The target is a carboxymuconolactone decarboxylase-like domain-containing protein from Actinomycetes.

Target sequence: MTRTPGATSSPETYKTLIALDTRLASSLGKVLYDVVKLRASQINGCAYCVDMHARDLERLGMPTRTIYGIAAWEESPFFDETQRVALAFVERLTGGIDAVDDALWDTAGTLLGEQKRTDLLIAIGTINTWNMLGITTHLHPAP

Starting minibinder sequence: KRTVEDVLEFLRRLQEVFEESDNVEDKDMSLLQFVIMEEIQNIQDENPDSDDEDLLELLEDLIYMESEVEDGEEMYRIVNEILEAN

Predicted complex (target, then binder):
Amino acid sequence: MTRTPGATSSPETYKTLIALDTRLASSLGKVLYDVVKLRASQINGCAYCVDMHARDLERLGMPTRTIYGIAAWEESPFFDETQRVALAFVERLTGGIDAVDDALWDTAGTLLGEQKRTDLLIAIGTINTWNMLGITTHLHPAP
Amino acid sequence: KRTVEDVLEFLRRLQEVFEESDNVEDKDMSLLQFVIMEEIQNIQDENPDSDDEDLLELLEDLIYMESEVEDGEEMYRIVNEILEAN
Repeated sequence: MTRTPGATSSPETYKTLIALDTRLASSLGKVLYDVVKLRASQINGCAYCVDMHARDLERLGMPTRTIYGIAAWEESPFFDETQRVALAFVERLTGGIDAVDDALWDTAGTLLGEQKRTDLLIAIGTINTWNMLGITTHLHPAP
Repeated sequence: KRTVEDVLEFLRRLQEVFEESDNVEDKDMSLLQFVIMEEIQNIQDENPDSDDEDLLELLEDLIYMESEVEDGEEMYRIVNEILEAN
């Protein structure tokens, strides 16, 4: 049974979320942001989100092998230092909130700078929000 | 049931997202795809046996926008064309 879509029931809030998401994509860059979105979506189990972000990475030119590798990024050689630190943030802040220790925090600051490190933190919060919306309304890829 | 007018109202709200933006081409397509997929599912679930040709045509347009449209300028153009035709 369908639950009312959030864009229908709360259109102004959805519009604000879309604007925030556009700002975060601009700050982090589309490739890094979609890598983070895909991994968070895998951890949370949002089927539509996983499908959508994988499609977006394909359109950005990421090889299929690299996209599949995101689920096992820690043991994969495909990801640069910036991608790896962002993925580490995702692991700590998705499916529960664990500590981002001082070393990880400082590495993110070195690789991203203060503004983008803050934007990454906010981005993970928004990704979890979109995952909750998709899962709770039973959104799924077209068969 | 989700009606043609309900879908057109959704499209008008989507149009507003583009019109309130300084740069249509820079819109993050994934969340636009997300809200379009919500509408597609709502139509299909509320109208499982519909033979309303206008509704089915809108549904086909939404499916195309979610799956095939890769940039905000193209999506905005399609939204405008649908609204002008209806």

All structures and effects on binding described here are computer predictions, not measurements.

The first design carries Q33R, in the binder's second helix, where the glutamine makes a backbone hydrogen bond with target Y48. Predicted binding is improved, and this becomes the working design. R33 keeps that bond, lies against target M52 and forms a salt bridge with D56. The added packing and charge pairing probably outweigh the cost of approaching the target's own R55 and R59.

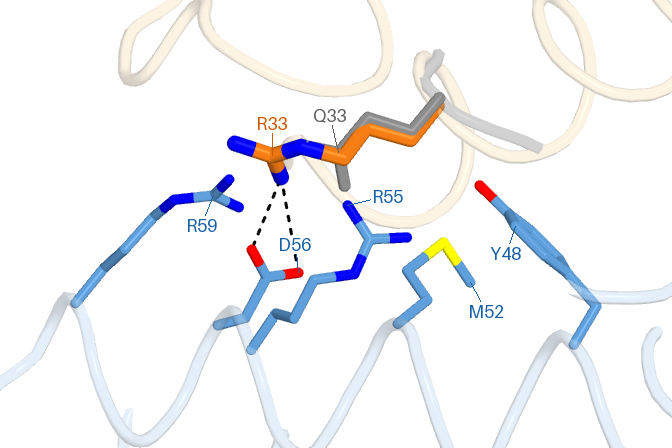
Q33R beside target Y48, M52, R55, D56 and R59, with the old side chain gray, the new one orange and target residues blue. Only one of the repeated predictions is pictured each time, with dashes for its possible hydrogen bonds; the text follows the consensus of the predictions, so the two can differ.

One turn along, M37Y replaces a methionine resting against target Y48, L139 and A142. The modelled interaction gets weaker, so M37 stays. The tyrosine still meets Y48 and hydrogen bonds to the target backbone at H140 and A142, but it leaves L139. Those polar bonds may be a poor exchange for the nonpolar contact of a flexible methionine.

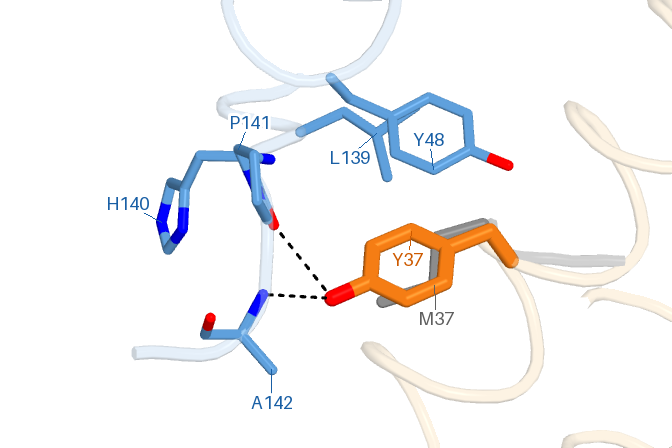
M37Y with target Y48 and the loop from L139 to A142.

Farther down helix 2, E46R reverses the charge of a residue that only grazes target T2. Predicted binding is essentially unchanged, and the mutation is not kept. The arginine does settle against T2, but this contact near the tip of the target chain seems to be worth little.

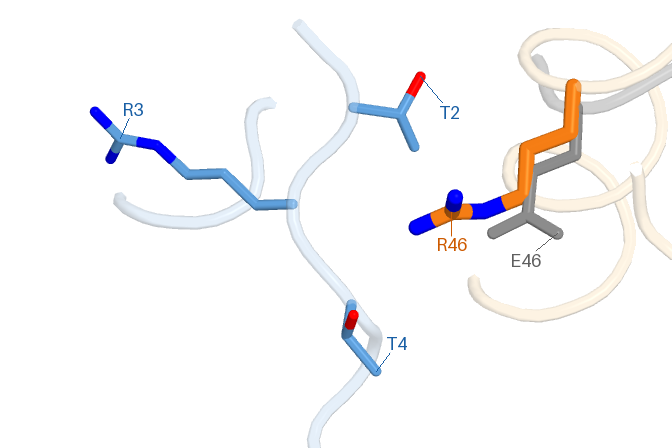
E46R near target T2, R3 and T4.

The next design combines R33I, Q41S and E70Y. Binder R33 pairs with target D56, Q41 in helix 2 hydrogen bonds to the target backbone at H138 and H140, and the loop residue E70 leans on target R59. The combination scores far below the working design and is dropped. The variant cannot be placed reliably on the target, so there are no new contacts to read. Isoleucine cannot form the salt bridge and serine may be too short to reach the backbone, but the three effects cannot be separated.

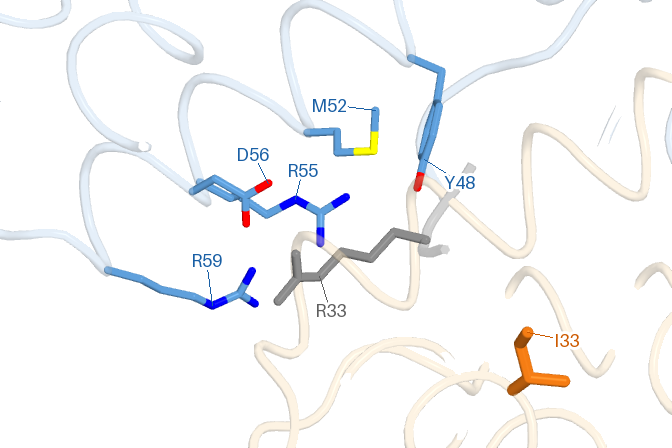
R33I laid onto the earlier design's pose, with target Y48, M52, R55, D56 and R59.

L32F, V35L and E46P all fall in helix 2, where L32 touches target I18, V35 sits against target A7 and Y14, and E46 brushes target T2. Together they are computed to be unfavorable, and none is retained. Neither F32 nor P46 holds a consistent contact, and L35 keeps Y14 but loses A7. The larger side chains may fit poorly, or proline may disturb the helix, or both.

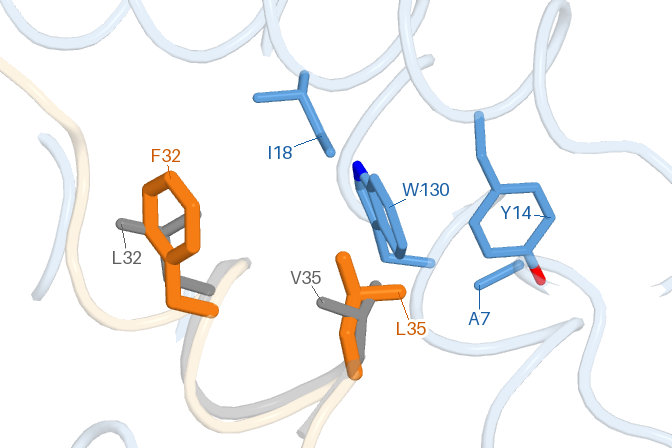
V35L and L32F with target A7, Y14, I18 and W130.

In helix 1, R13F replaces an arginine that rests on target P11. The mutation is predicted to be helpful and joins Q33R in the working design. The ring contacts target A7, P11, Y14, K15 and I18, a largely nonpolar surface that plausibly suits it better than a charged group. Binder E9 and F10 also come against target T8, while binder E38 and N42 leave target P5, which suggests some settling of the whole interface.

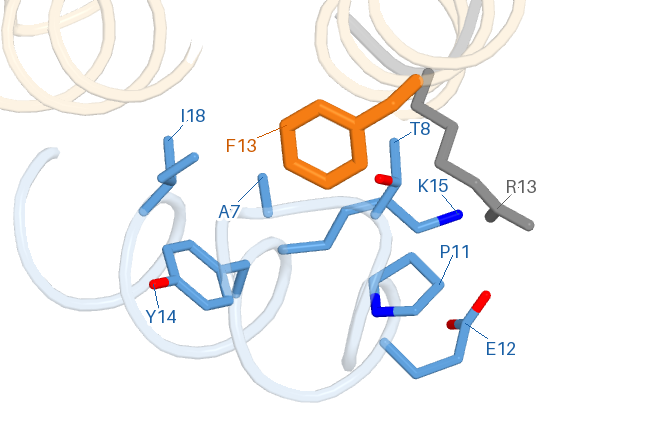
R13F among target A7, P11, Y14, K15 and I18.

E20Q, also in helix 1, neutralizes a glutamate that lies along target K15 and forms a salt bridge with it. The design scores about level with the working design, which keeps E20. Glutamine hydrogen bonds to the backbone of K15 instead, so the salt bridge appears replaceable.

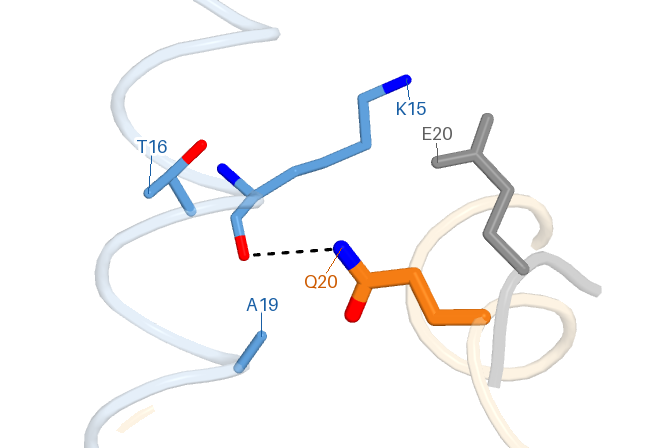
E20Q with target K15, T16 and A19.

Earlier in the same helix, E9Y puts an aromatic ring where glutamate touches target T8. It is predicted to be harmless but brings no gain, and is left out. Tyrosine touches that same threonine and finds no further partner, so its extra surface probably goes unused.

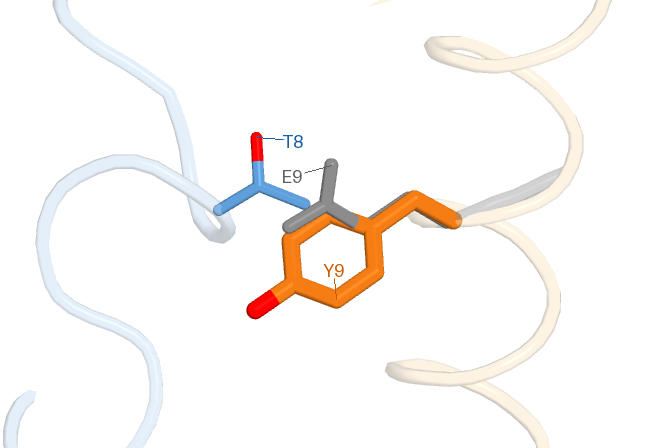
E9Y beside target T8.

E16D, E20D and D28S shorten three acidic side chains at once. Binder E16 and E20 both pair with target K15. D28, in the loop before helix 2, pairs with target K37 but also sits against the negatively charged target D21. Predicted binding is about the same, and the working design stands. Both new aspartates keep the bridges to K15, while S28 hydrogen bonds to D21 and makes a backbone hydrogen bond with target T22. Relief of the repulsion may be offset by losing the K37 bridge and a hydrogen bond from binder S30 to target D56.

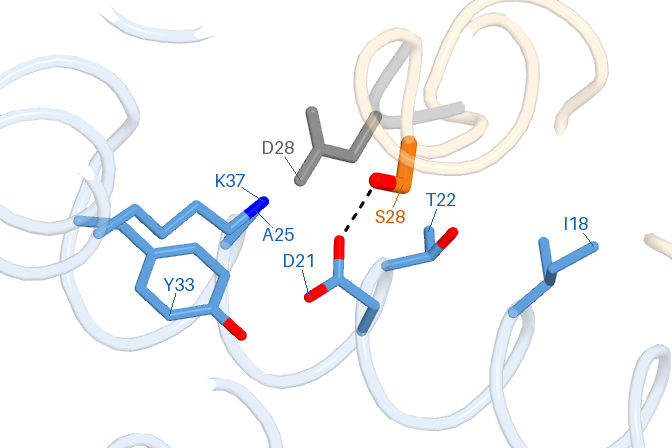
D28S with target D21, T22, A25 and K37.

L31A trims a helix 2 leucine that lies against target I18, D21 and W130. The modelled interaction gets stronger, and A31 is carried forward. Alanine touches the same residues, so its contacts alone don't explain the gain. Binder D28 now rests against target T22, hinting that a smaller side chain lets this region sit closer.

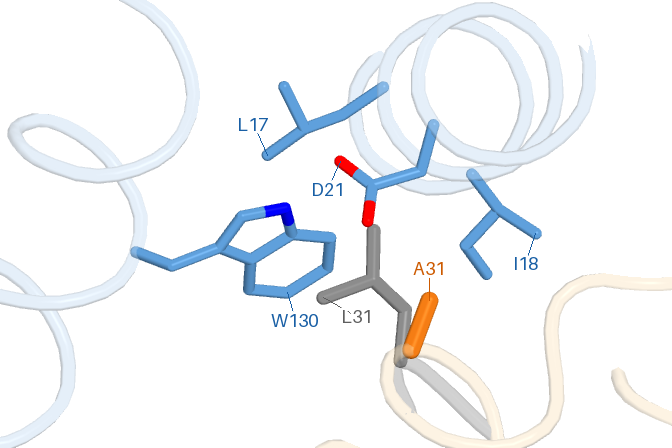
L31A facing target L17, I18, D21 and W130.

On that background come E20D, K27V and D28S. E20 pairs with target K15, the loop residue K27 skims target T22, and D28 still lies near both target K37 and D21. This set scores above the working design, and all three mutations are adopted. D20 retains its salt bridge, V27 only lightly meets target I18 and T22, and S28 again replaces a repulsion with a hydrogen bond to D21. Since E20D and D28S were also in the earlier neutral set, the difference could lie in K27V, in keeping E16, or in the presence of A31.

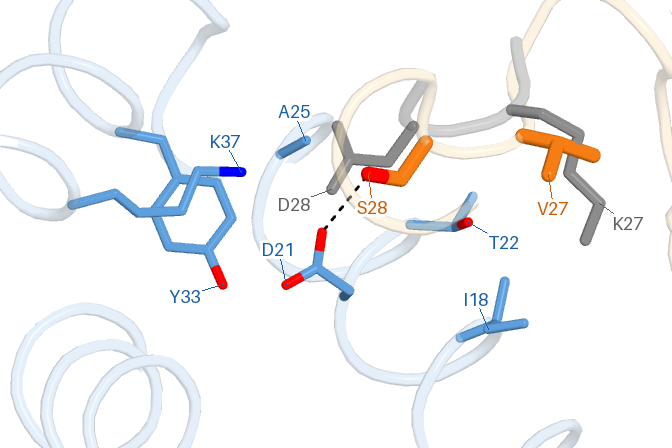
D28S and K27V with target I18, D21, T22, A25 and K37.

R33A cuts back the arginine that covers target M52 and pairs with D56. It is predicted to be very harmful, and R33 stays. No dependable bound arrangement emerges for this variant. Here the loss belongs to a single position, which suggests that the arginine's reach and charge anchor the interface, and that R33I could have accounted for much of the earlier large drop.

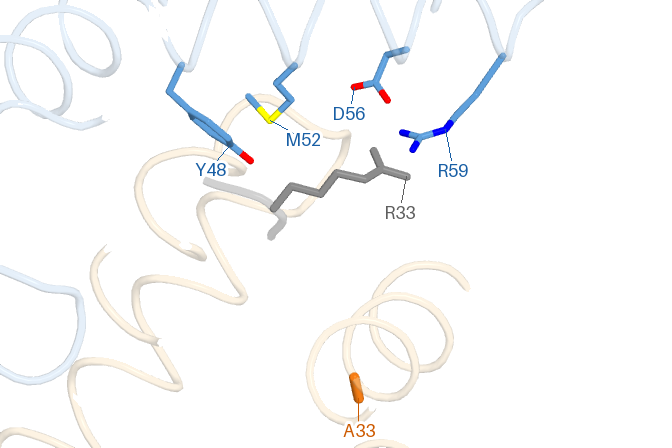
R33A laid onto the earlier design's pose, with target Y48, M52, D56 and R59.

Near the start of helix 2, S30N enlarges a serine that hydrogen bonds to target K37 and touches M52. The change is computed to be neutral and is not taken up. Asparagine hydrogen bonds to target D34, K37 and D56 and contacts M52 and H53. The extra bonds may only repay the cost of taking those polar groups out of water.

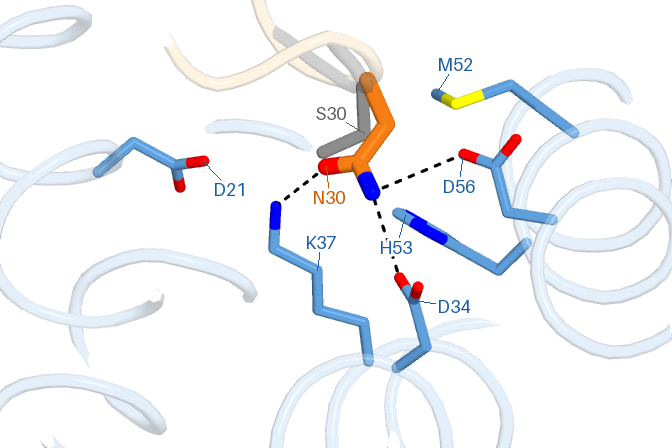
S30N among target D34, K37, M52, H53 and D56.

M37Q puts a polar side chain of similar length in place of the methionine on target Y48 and L139. Predicted binding is effectively unchanged, and the working design keeps M37. Glutamine preserves both contacts and adds a hydrogen bond to the backbone of target H140. Set beside the tyrosine result, this suggests that a slender chain reaching L139 matters more here than hydrogen bonding.

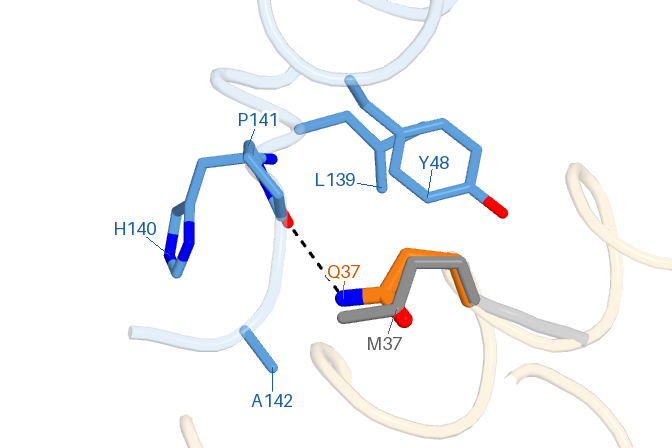
M37Q with target Y48, L139, H140, P141 and A142.

A31L restores the original leucine where alanine meets target I18, D21 and W130. Predicted binding is reduced, so A31 remains. The partners are once more identical, but alanine has now come out ahead with both versions of the neighboring binder loop. The simplest reading is that leucine crowds this spot.

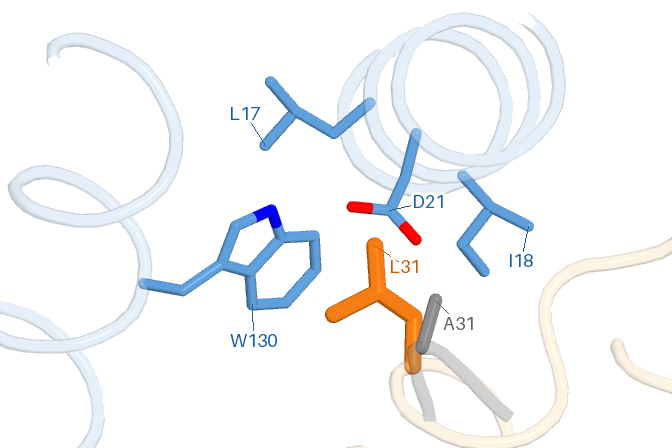
A31L facing target L17, I18, D21 and W130.

F13Y, F34I and E38H span helices 1 and 2. F13 covers the target patch from A7 to I18; F34 nestles among target Y48, C49, M52, W130, L133, G134 and L139; and E38 hydrogen bonds to target Y14 and touches L139. The modelled interaction gets much weaker, and the set is discarded. Y13 hydrogen bonds to the target backbone at P11 and K15 but loses Y14 and I18. I34 retains only Y48, M52 and W130, and H38 trades the bond to Y14 for one to target T137. Thinner packing at both phenylalanine sites is a likely cause, though no one mutation can be blamed.

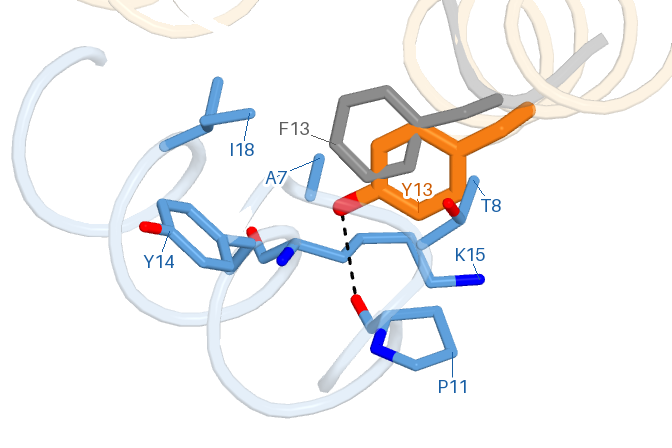
F13Y with target A7, P11, Y14, K15 and I18.

The best design overall carries R13F, E20D, K27V, D28S, L31A and Q33R. It scores far above the starting design, and its interface is predicted with confidence.

Final sequence: KRTVEDVLEFLRFLQEVFEDSDNVEDVSMSALRFVIMEEIQNIQDENPDSDDEDLLELLEDLIYMESEVEDGEEMYRIVNEILEAN

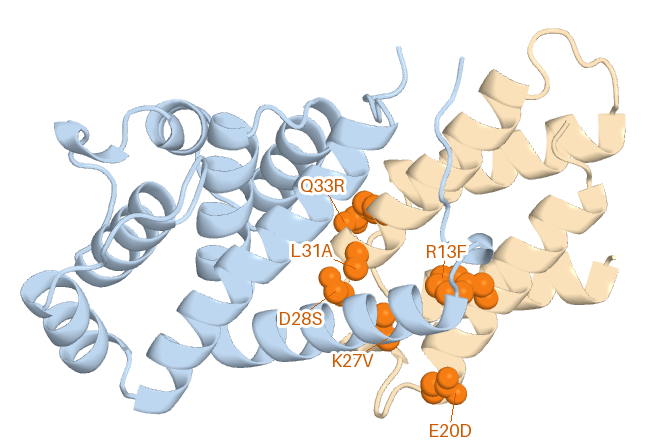
The whole final complex, with the target pale blue, the binder pale orange and side chains that differ from the start as orange spheres.

Against this target, the predictions favor three individually tested binder features: phenylalanine at 13 for the nonpolar patch around target Y14 and I18, a small alanine at 31 against target W130, and arginine at 33 reaching target D56. Binder position 37 does best with a long, flexible side chain, methionine or glutamine, spanning target Y48 and L139. The models also support keeping the binder's extensively packed F34, the compact V35 and the hydrogen-bonding E38 and Q41, and placing serine at 28 beside target D21, although that evidence comes only from combined mutations.

Binder positions 9, 20, 30 and 46 tolerate the single substitutions tried, and extra hydrogen bonds do not by themselves improve predicted binding. What the predictions argue against is a bulky residue at 31, tyrosine at 37, reduced packing by the two phenylalanines and, most clearly, loss of the arginine at 33.